Substitutions in a minibinder modelled against a TIM barrel protein

The surface covered by the binder lay toward the C-terminal end of the target, a TIM barrel protein from Actinomycetes, and comprised an exposed strand, a neighbouring helix and the loops around them. The binder was a 69-residue miniprotein with a sheet and a helix. All structures were computed, and every statement about binding rests on a prediction for the interface, not on a measurement.

Target sequence: ALFGNRIAGVDARVQDVLALENLRLAARAAARIDAQVVLEALNSIESPDYPIVSAAHAVRVIEEVGEPNLRFLCDLYHLARMGEDLFDVIATYADRIGHVQIADAPARSRPGTGTLDFEALFAALDTAGYDGWIGLEYLDPDNDWSWIA

Starting binder sequence: RRLSDDVEVRLLRSDDDGSVYQLTYRDDDGDVVSARVFVRGDRVSAPIKLGDISEFFERLDEAADFIFN

Folding the sequences together gives this model.
């Protein structure tokens, strides 16, 4: 995430101003090579020092920066951990989404092993007009893939 | 390695930074589709197009039943 964690000994308002400036510089640099930049909201349980922990806050920052290639990274795992209505998030912010990430909640596990209804969520993304990529990002502490090698 | 009639998994690369696998399967139209799975430590990631996602998970679940059970 480009916004950065809170740093002890630095005024939070100074950090916020610098973070917005850094995002604007990054978006403009990426635009020179026709790339986008995505801003993610995390969950405060796993990242207690990270300041952006809701879809609404992430989108407000994106709008404040104002660069057309700065888009929302809709990470359904983190938003679920913060208790957001994922269907409302998708419907409200679909036109700002640059990338979607998924893992199941609450353990950040393989989809189908937790509480999220991914069939319904993928249908909601399609209905809202999102036709981009889905980034699967889950934890496999038992290292189940290693036997294939 | 063929995990079922519909799914094959192949190790493409393995080094200190992680491993890359390729899942190959047939979609609903009968076309051969492949997806890459990246494993680094305990973290698994894969980029999948939304249009392919339901079929990808169907095939991954078949592979997971074989691999994880």
């Amino acid at each position: 995430a480009l916004f950065g964690n809170r740093i002890a000994g630095v005024d939070a308002r100074v950090q916020d101003v610098l973070a917005l400036e850094n995002l604007r510089l990054a978006a403009r640099a990426a635009a020179r090579i026709d790339a986008q930049v995505v801003l993610e909201a995390l969950n405060s349980i796993e990242s207690p020092d990270y300041p952006i922990v809701s879809a609404a806050h992430a989108v407000r920052v994106i709008e404040e920066v104002g660069e057309p290639n700065l888009r929302f990274l809709c990470d359904l795992y983190h938003l679920a951990r913060m208790g957001e209505d994922l269907f409302d998030v998708i419907a409200t912010y679909a036109d700002r989404i640059g990338h979607v990430q998924i893992a199941d909640a609450p353990a950040r596990s393989r989809p189908g092993t937790g509480t999220l209804d991914f069939e319904a969520l993928f249908a909601a993304l399609d209905t809202a007009g999102y036709d981009g990529w889905i980034g699967l990002e889950y934890l496999d502490p038992d290292n189940d893939w290693s036997w294939i090698a | 390695r063929r995990l079922s009639d519909d799914v094959e998994v192949r190790l493409l690369r393995s080094d200190d930074d992680g491993s890359v696998y390729q899942l190959t399967y047939r979609d609903d139209d009968g076309d051969v589709v492949s997806a890459r799975v990246f494993v680094r430590g305990d973290r698994v990631s894969a980029p999948i197009k939304l249009g392919d996602i339901s079929e990808f998970f169907e095939r991954l679940d078949e592979a997971a039943d074989f691999i994880f059970n």

In the starting model, the binder's fourth strand paired with the target through backbone hydrogen bonds to I134, L136 and Y138. The binder's helix ran alongside, reaching from target F122 to the tail that carries W145 and W147. Each round was compared with the incumbent, the best design up to that point.

Round 1 combined I53V and L60F, and the binder carrying both was predicted to bind the target more readily. Both positions lay in the binder's helix. V53 kept the isoleucine's contacts with target F122 and I134. L60 had packed against target W145, whereas F60 also reached R110 and Y138, suggesting that the larger ring filled this partly aromatic site better. The substitutions were not tested separately, so neither could be given the credit. Both were carried forward.

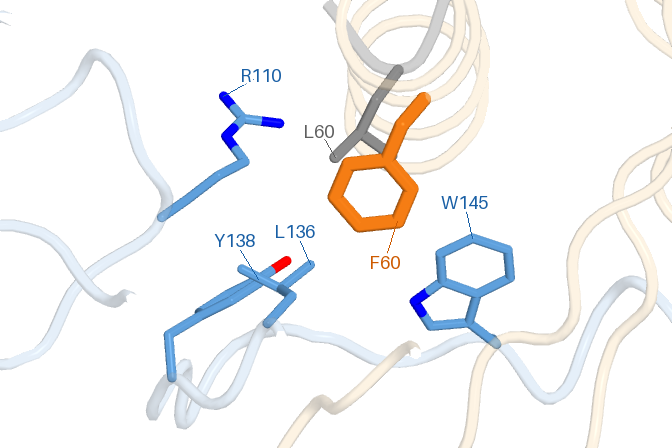
L60F with target R110, L136, Y138 and W145; in close-ups the old side chain is gray, the new one orange and the target's residues blue. In every panel, a dashed line is a polar contact in that particular model; the text follows the consensus of the predictions, so the two can differ.

In round 2, I48L undermined the modelled interaction. The backbone hydrogen bond from this strand position to target I134 survived, but binder P47 lost contact with target W133, L50 with Y130, and V9 with W145. Isoleucine branches at its beta carbon and suits strands better than leucine does, so it may have held this segment in a more favorable shape. I48 was retained.

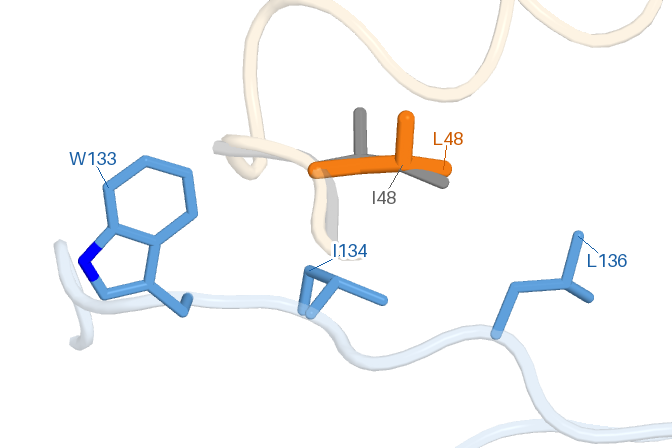
I48L with target W133, I134 and L136.

In round 3, our calculations indicated that A46W strongly disfavored complex formation. A46, in the middle of the pairing strand, had hydrogen-bonded to the backbone of target L136 and packed against that residue. The variant yielded no reliable model of the complex. An indole ring was probably too large for a site where the two backbones came so close, and the substitution was rejected.

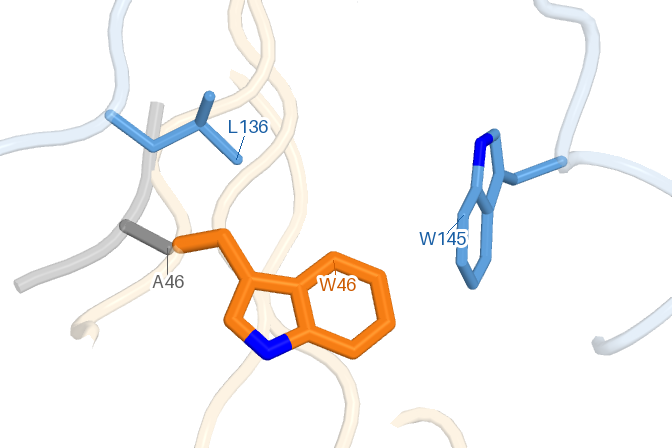
A46W laid onto the earlier design's pose, with target L136 and W145.

Variant K49L, in round 4, behaved as a severely compromised binder in the predictions and was discarded. K49, at the end of the same strand, had lain against target W133, but with leucine the binder could not be placed with confidence. Lysine can lay its long chain across an aromatic ring while keeping its charge in water, an arrangement that the shorter, branched leucine may have been unable to reproduce.

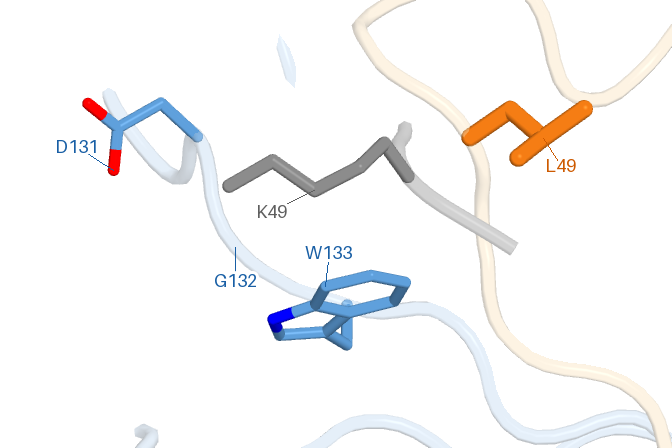
K49L laid onto the earlier design's pose, with target D131, G132 and W133.

With A46D in round 5, the binder was expected to bind far less readily. Again no dependable complex emerged. Aspartate would have put a charge where the alanine methyl had met target L136, probably with little access to water. Together with A46W, this suggested a site both cramped and nonpolar, and alanine stayed.

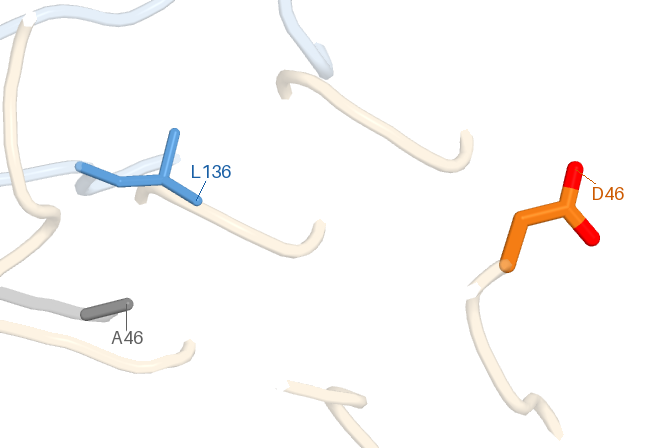
A46D laid onto the earlier design's pose, with target L136.

In round 6, D65G left the computed interaction essentially undisturbed. Neither residue at this helix position made steady contact with the target. Binder V9 and L23 slipped away from target W145 without evident cost, and the incumbent was kept.

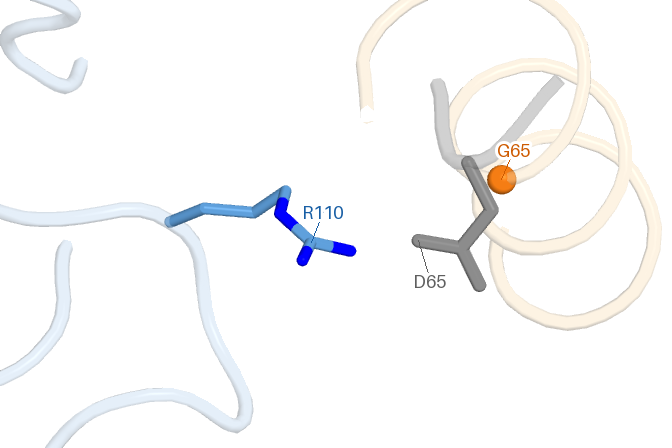
D65G with target R110.

The calculations for round 7 indicated that R2K was roughly neutral toward complex formation. R2, in the binder's N-terminal loop, had rested on target W147, whereas lysine found no lasting partner. That peripheral contact apparently contributed little. The substitution was not adopted.

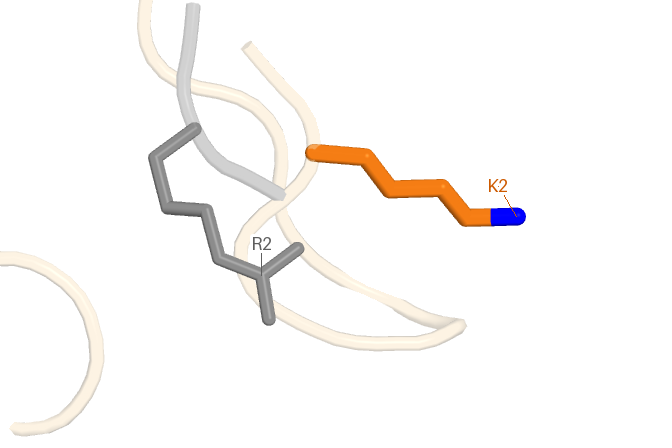
R2K, with the old binder laid onto the new pose and no target residue close enough to be drawn.

Variant I67K, in round 8, was predicted to be a much poorer binder. I67, near the end of the helix, had packed against target W147, and the lysine variant had no trustworthy bound arrangement. A charged, flexible side chain was presumably a poor replacement for a compact hydrophobic one against the target's tail. Isoleucine was retained.

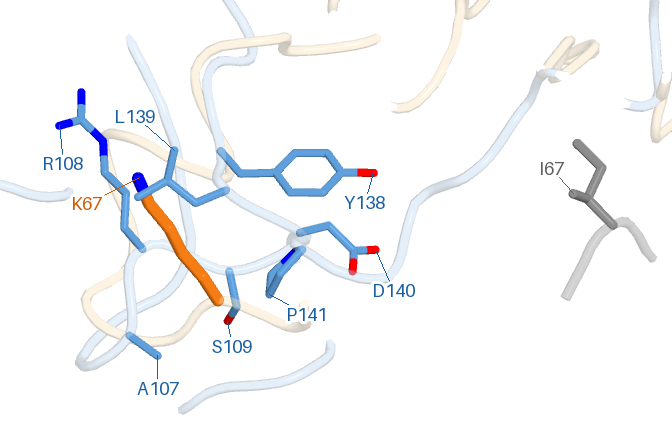
I67K laid onto the earlier design's pose, with target A107, R108, S109, Y138, L139, D140 and P141.

Carrying P47M in round 9, the binder was predicted to bind about as before. Methionine preserved the packing of this strand position against target W133 and extended to H99. The proline ring therefore seemed dispensable, but the longer reach brought no clear benefit, and the incumbent stood.

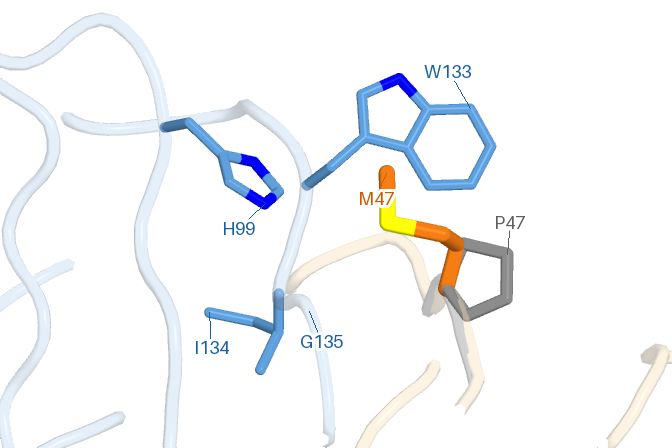
P47M with target H99, W133, I134 and G135.

In round 10, V53T reinforced the modelled interaction. Threonine has nearly the shape of valine and packed against the same target residues, F122 and I134. Its hydroxyl may have suited the edge of this hydrophobic patch, although no new hydrogen bond to the target appeared and the contacts did not explain the gain. The variant became the incumbent.

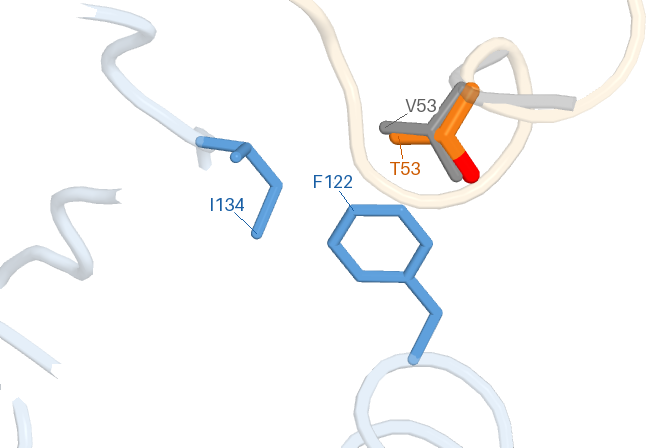
V53T with target F122 and I134.

In round 11, our calculations indicated that D61E disfavored complex formation. D61, in the helix, had formed a salt bridge with target R110, whereas glutamate made no steady contact despite having the same charge. Its extra methylene probably carried the carboxylate out of position or left it too mobile. Aspartate was kept.

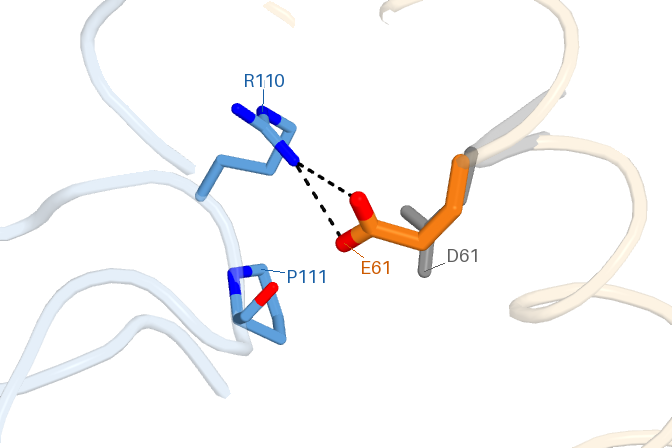
D61E with target R110 and P111.

Variant F57L, in round 12, behaved as a compromised binder in the model. F57 had projected from the helix into a hydrophobic pocket formed by target I102, P111, F122 and L136. Leucine still touched P111 and F122 but no longer reached the strand residues I102 and L136, which implied an underfilled pocket. It was not carried forward.

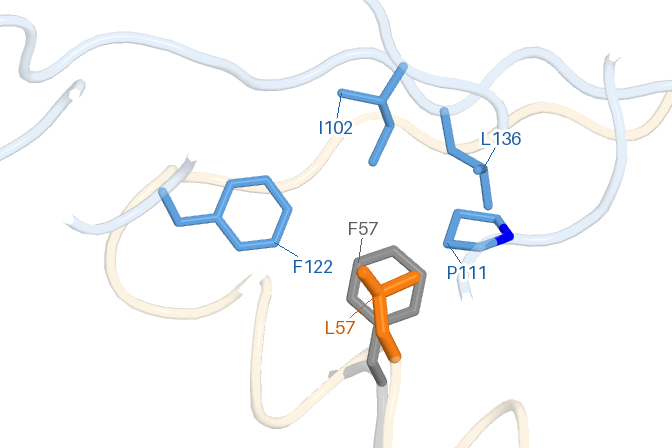
F57L with target I102, P111, F122 and L136.

Round 13 paired P47V with D65P, and the binder was predicted to bind far less readily. V47 still packed against target W133, and position 65 remained out of steady contact. However, the binder shifted on the target: binder Y21 lost its hydrogen bond to the W145 backbone, while V9 and L11 parted from target I148 and A149. Proline lacks the amide hydrogen that a helix needs, so D65P may have distorted the helix end beside the target's tail. Each position had tolerated a different substitution earlier, but neither of these was tested alone, and the cause remained uncertain. Both were dropped.

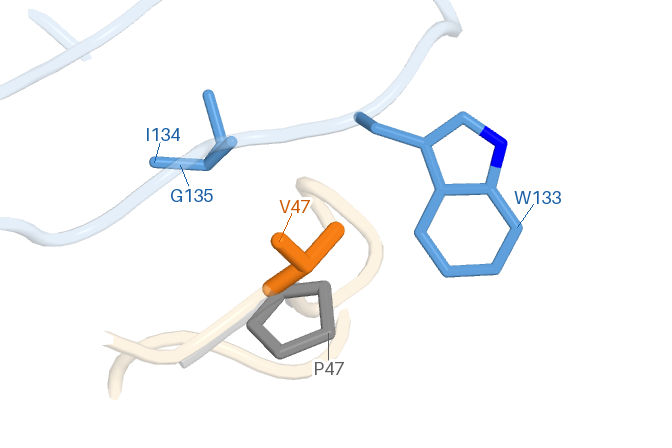
P47V with target W133, I134 and G135.

In round 14, T53R badly undermined the predicted interaction. Arginine formed a salt bridge with target D126 and still touched F122, but gave up the threonine's contact with I134. An exposed ion pair apparently could not replace the close fit of a short, beta-branched side chain, a shape shared by the isoleucine, valine and threonine seen here earlier. T53 stayed.

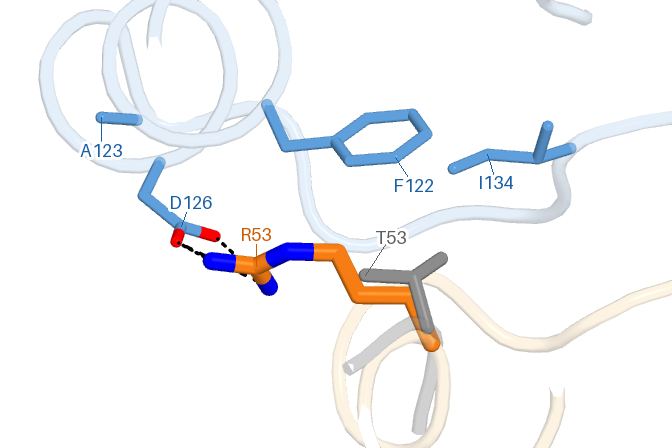
T53R with target F122, A123, D126 and I134.

The calculations for round 15 found R1E about neutral toward complex formation. The binder's first residue had no stable target contact with either charge, consistent with a terminus outside the interface. Binder V9 lost contact with target I148 at no clear cost, and the incumbent was unchanged.

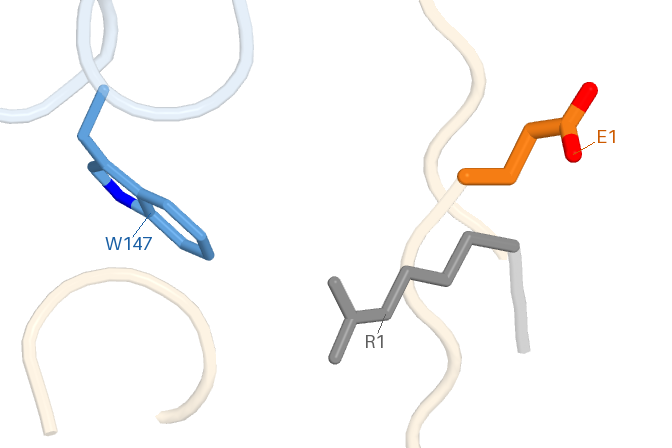
R1E with target W147.

Variant A64I, in round 16, behaved as an improved binder in the predictions. A64, one helical turn beyond F60, had only grazed target R110. Isoleucine packed against both R110 and W145, and probably filled a space that the methyl group had left open. Binder L23 lost contact with W145, as it had in some neutral variants. A64I was carried forward.

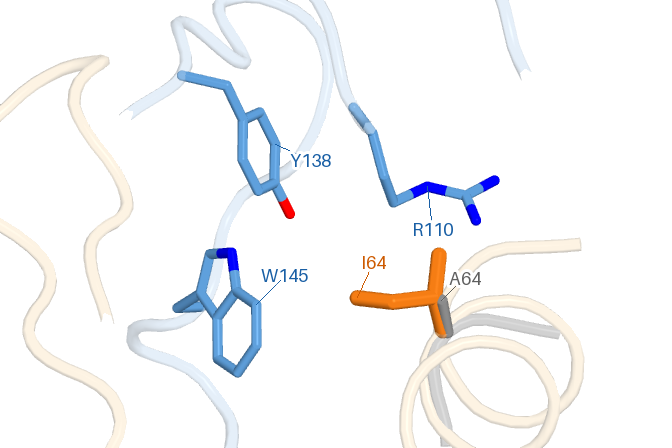
A64I with target R110, Y138 and W145.

With I67V in round 17, the binder was expected to bind less readily. I67 in the incumbent touched target W147 and I148, but valine, one carbon smaller, reached only W147. Nearby, binder D42, R43 and F68 lost their packing on target P141, L139 and N143, respectively, although V44 gained contact with D140. Taken with I67K, this suggested that both the size and the hydrophobicity of isoleucine mattered, and it was retained.

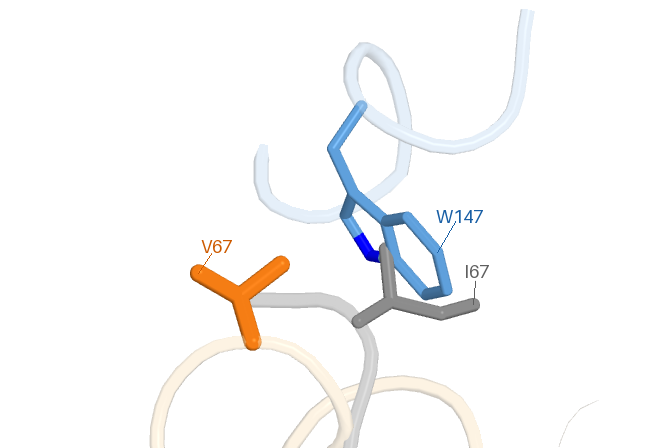
I67V, with the old binder laid onto the new pose and target W147 drawn.

Round 18 tested F57L again, now alongside I64, and the substitution undermined the computed interaction. As before, leucine kept target P111 and F122 but lost I102 and L136, and binder V9 also left target I148. The added packing farther along the helix evidently did not remove the preference for phenylalanine, and the incumbent stood.

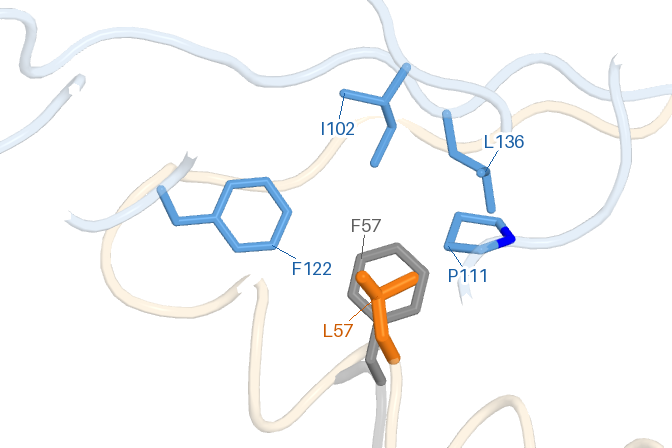
F57L with target I102, P111, F122 and L136.

The best design overall was the one from round 16, which differed from the start by I53T, L60F and A64I, all in the helix. Its interface was modelled with confidence, and it was predicted to bind far better than the starting design.

Final binder sequence: RRLSDDVEVRLLRSDDDGSVYQLTYRDDDGDVVSARVFVRGDRVSAPIKLGDTSEFFERFDEAIDFIFN

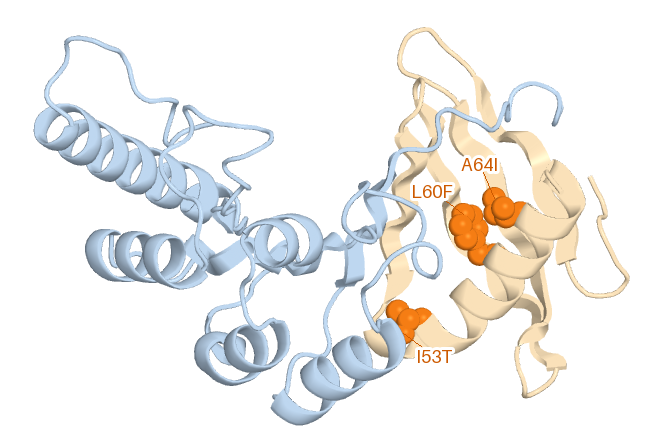
The whole final complex, with the target pale blue, the binder pale orange and the side chains that differ from the start as orange spheres.

For this target, the predictions favored a binder that paired a strand with I134, L136 and Y138 and packed a helix beside it. In the binder's strand they favored a small nonpolar residue at 46, isoleucine over leucine at 48, and lysine at 49 against target W133. Along the helix they favored a short, beta-branched residue at 53, preferably threonine, against target F122 and I134, and phenylalanine at 57 to span the pocket through to I102 and L136. Binder F60, which was introduced only together with I53V, and I64 packed around target R110 and W145. Aspartate at 61 paired with R110, and isoleucine at 67 covered W147 and I148. Binder L50, which met the target's helix, and Y21, V37 and V39, which met W145, also lined the interface but were never varied.

The predictions disfavored bulk or charge at binder position 46, leucine at 49, long basic side chains at 53 and 67, smaller hydrophobic residues at 57 and 67, and the longer acid at 61. Positions 1, 2, 47 and 65 each tolerated a single substitution, but valine at 47 combined with proline at 65 was strongly disfavored.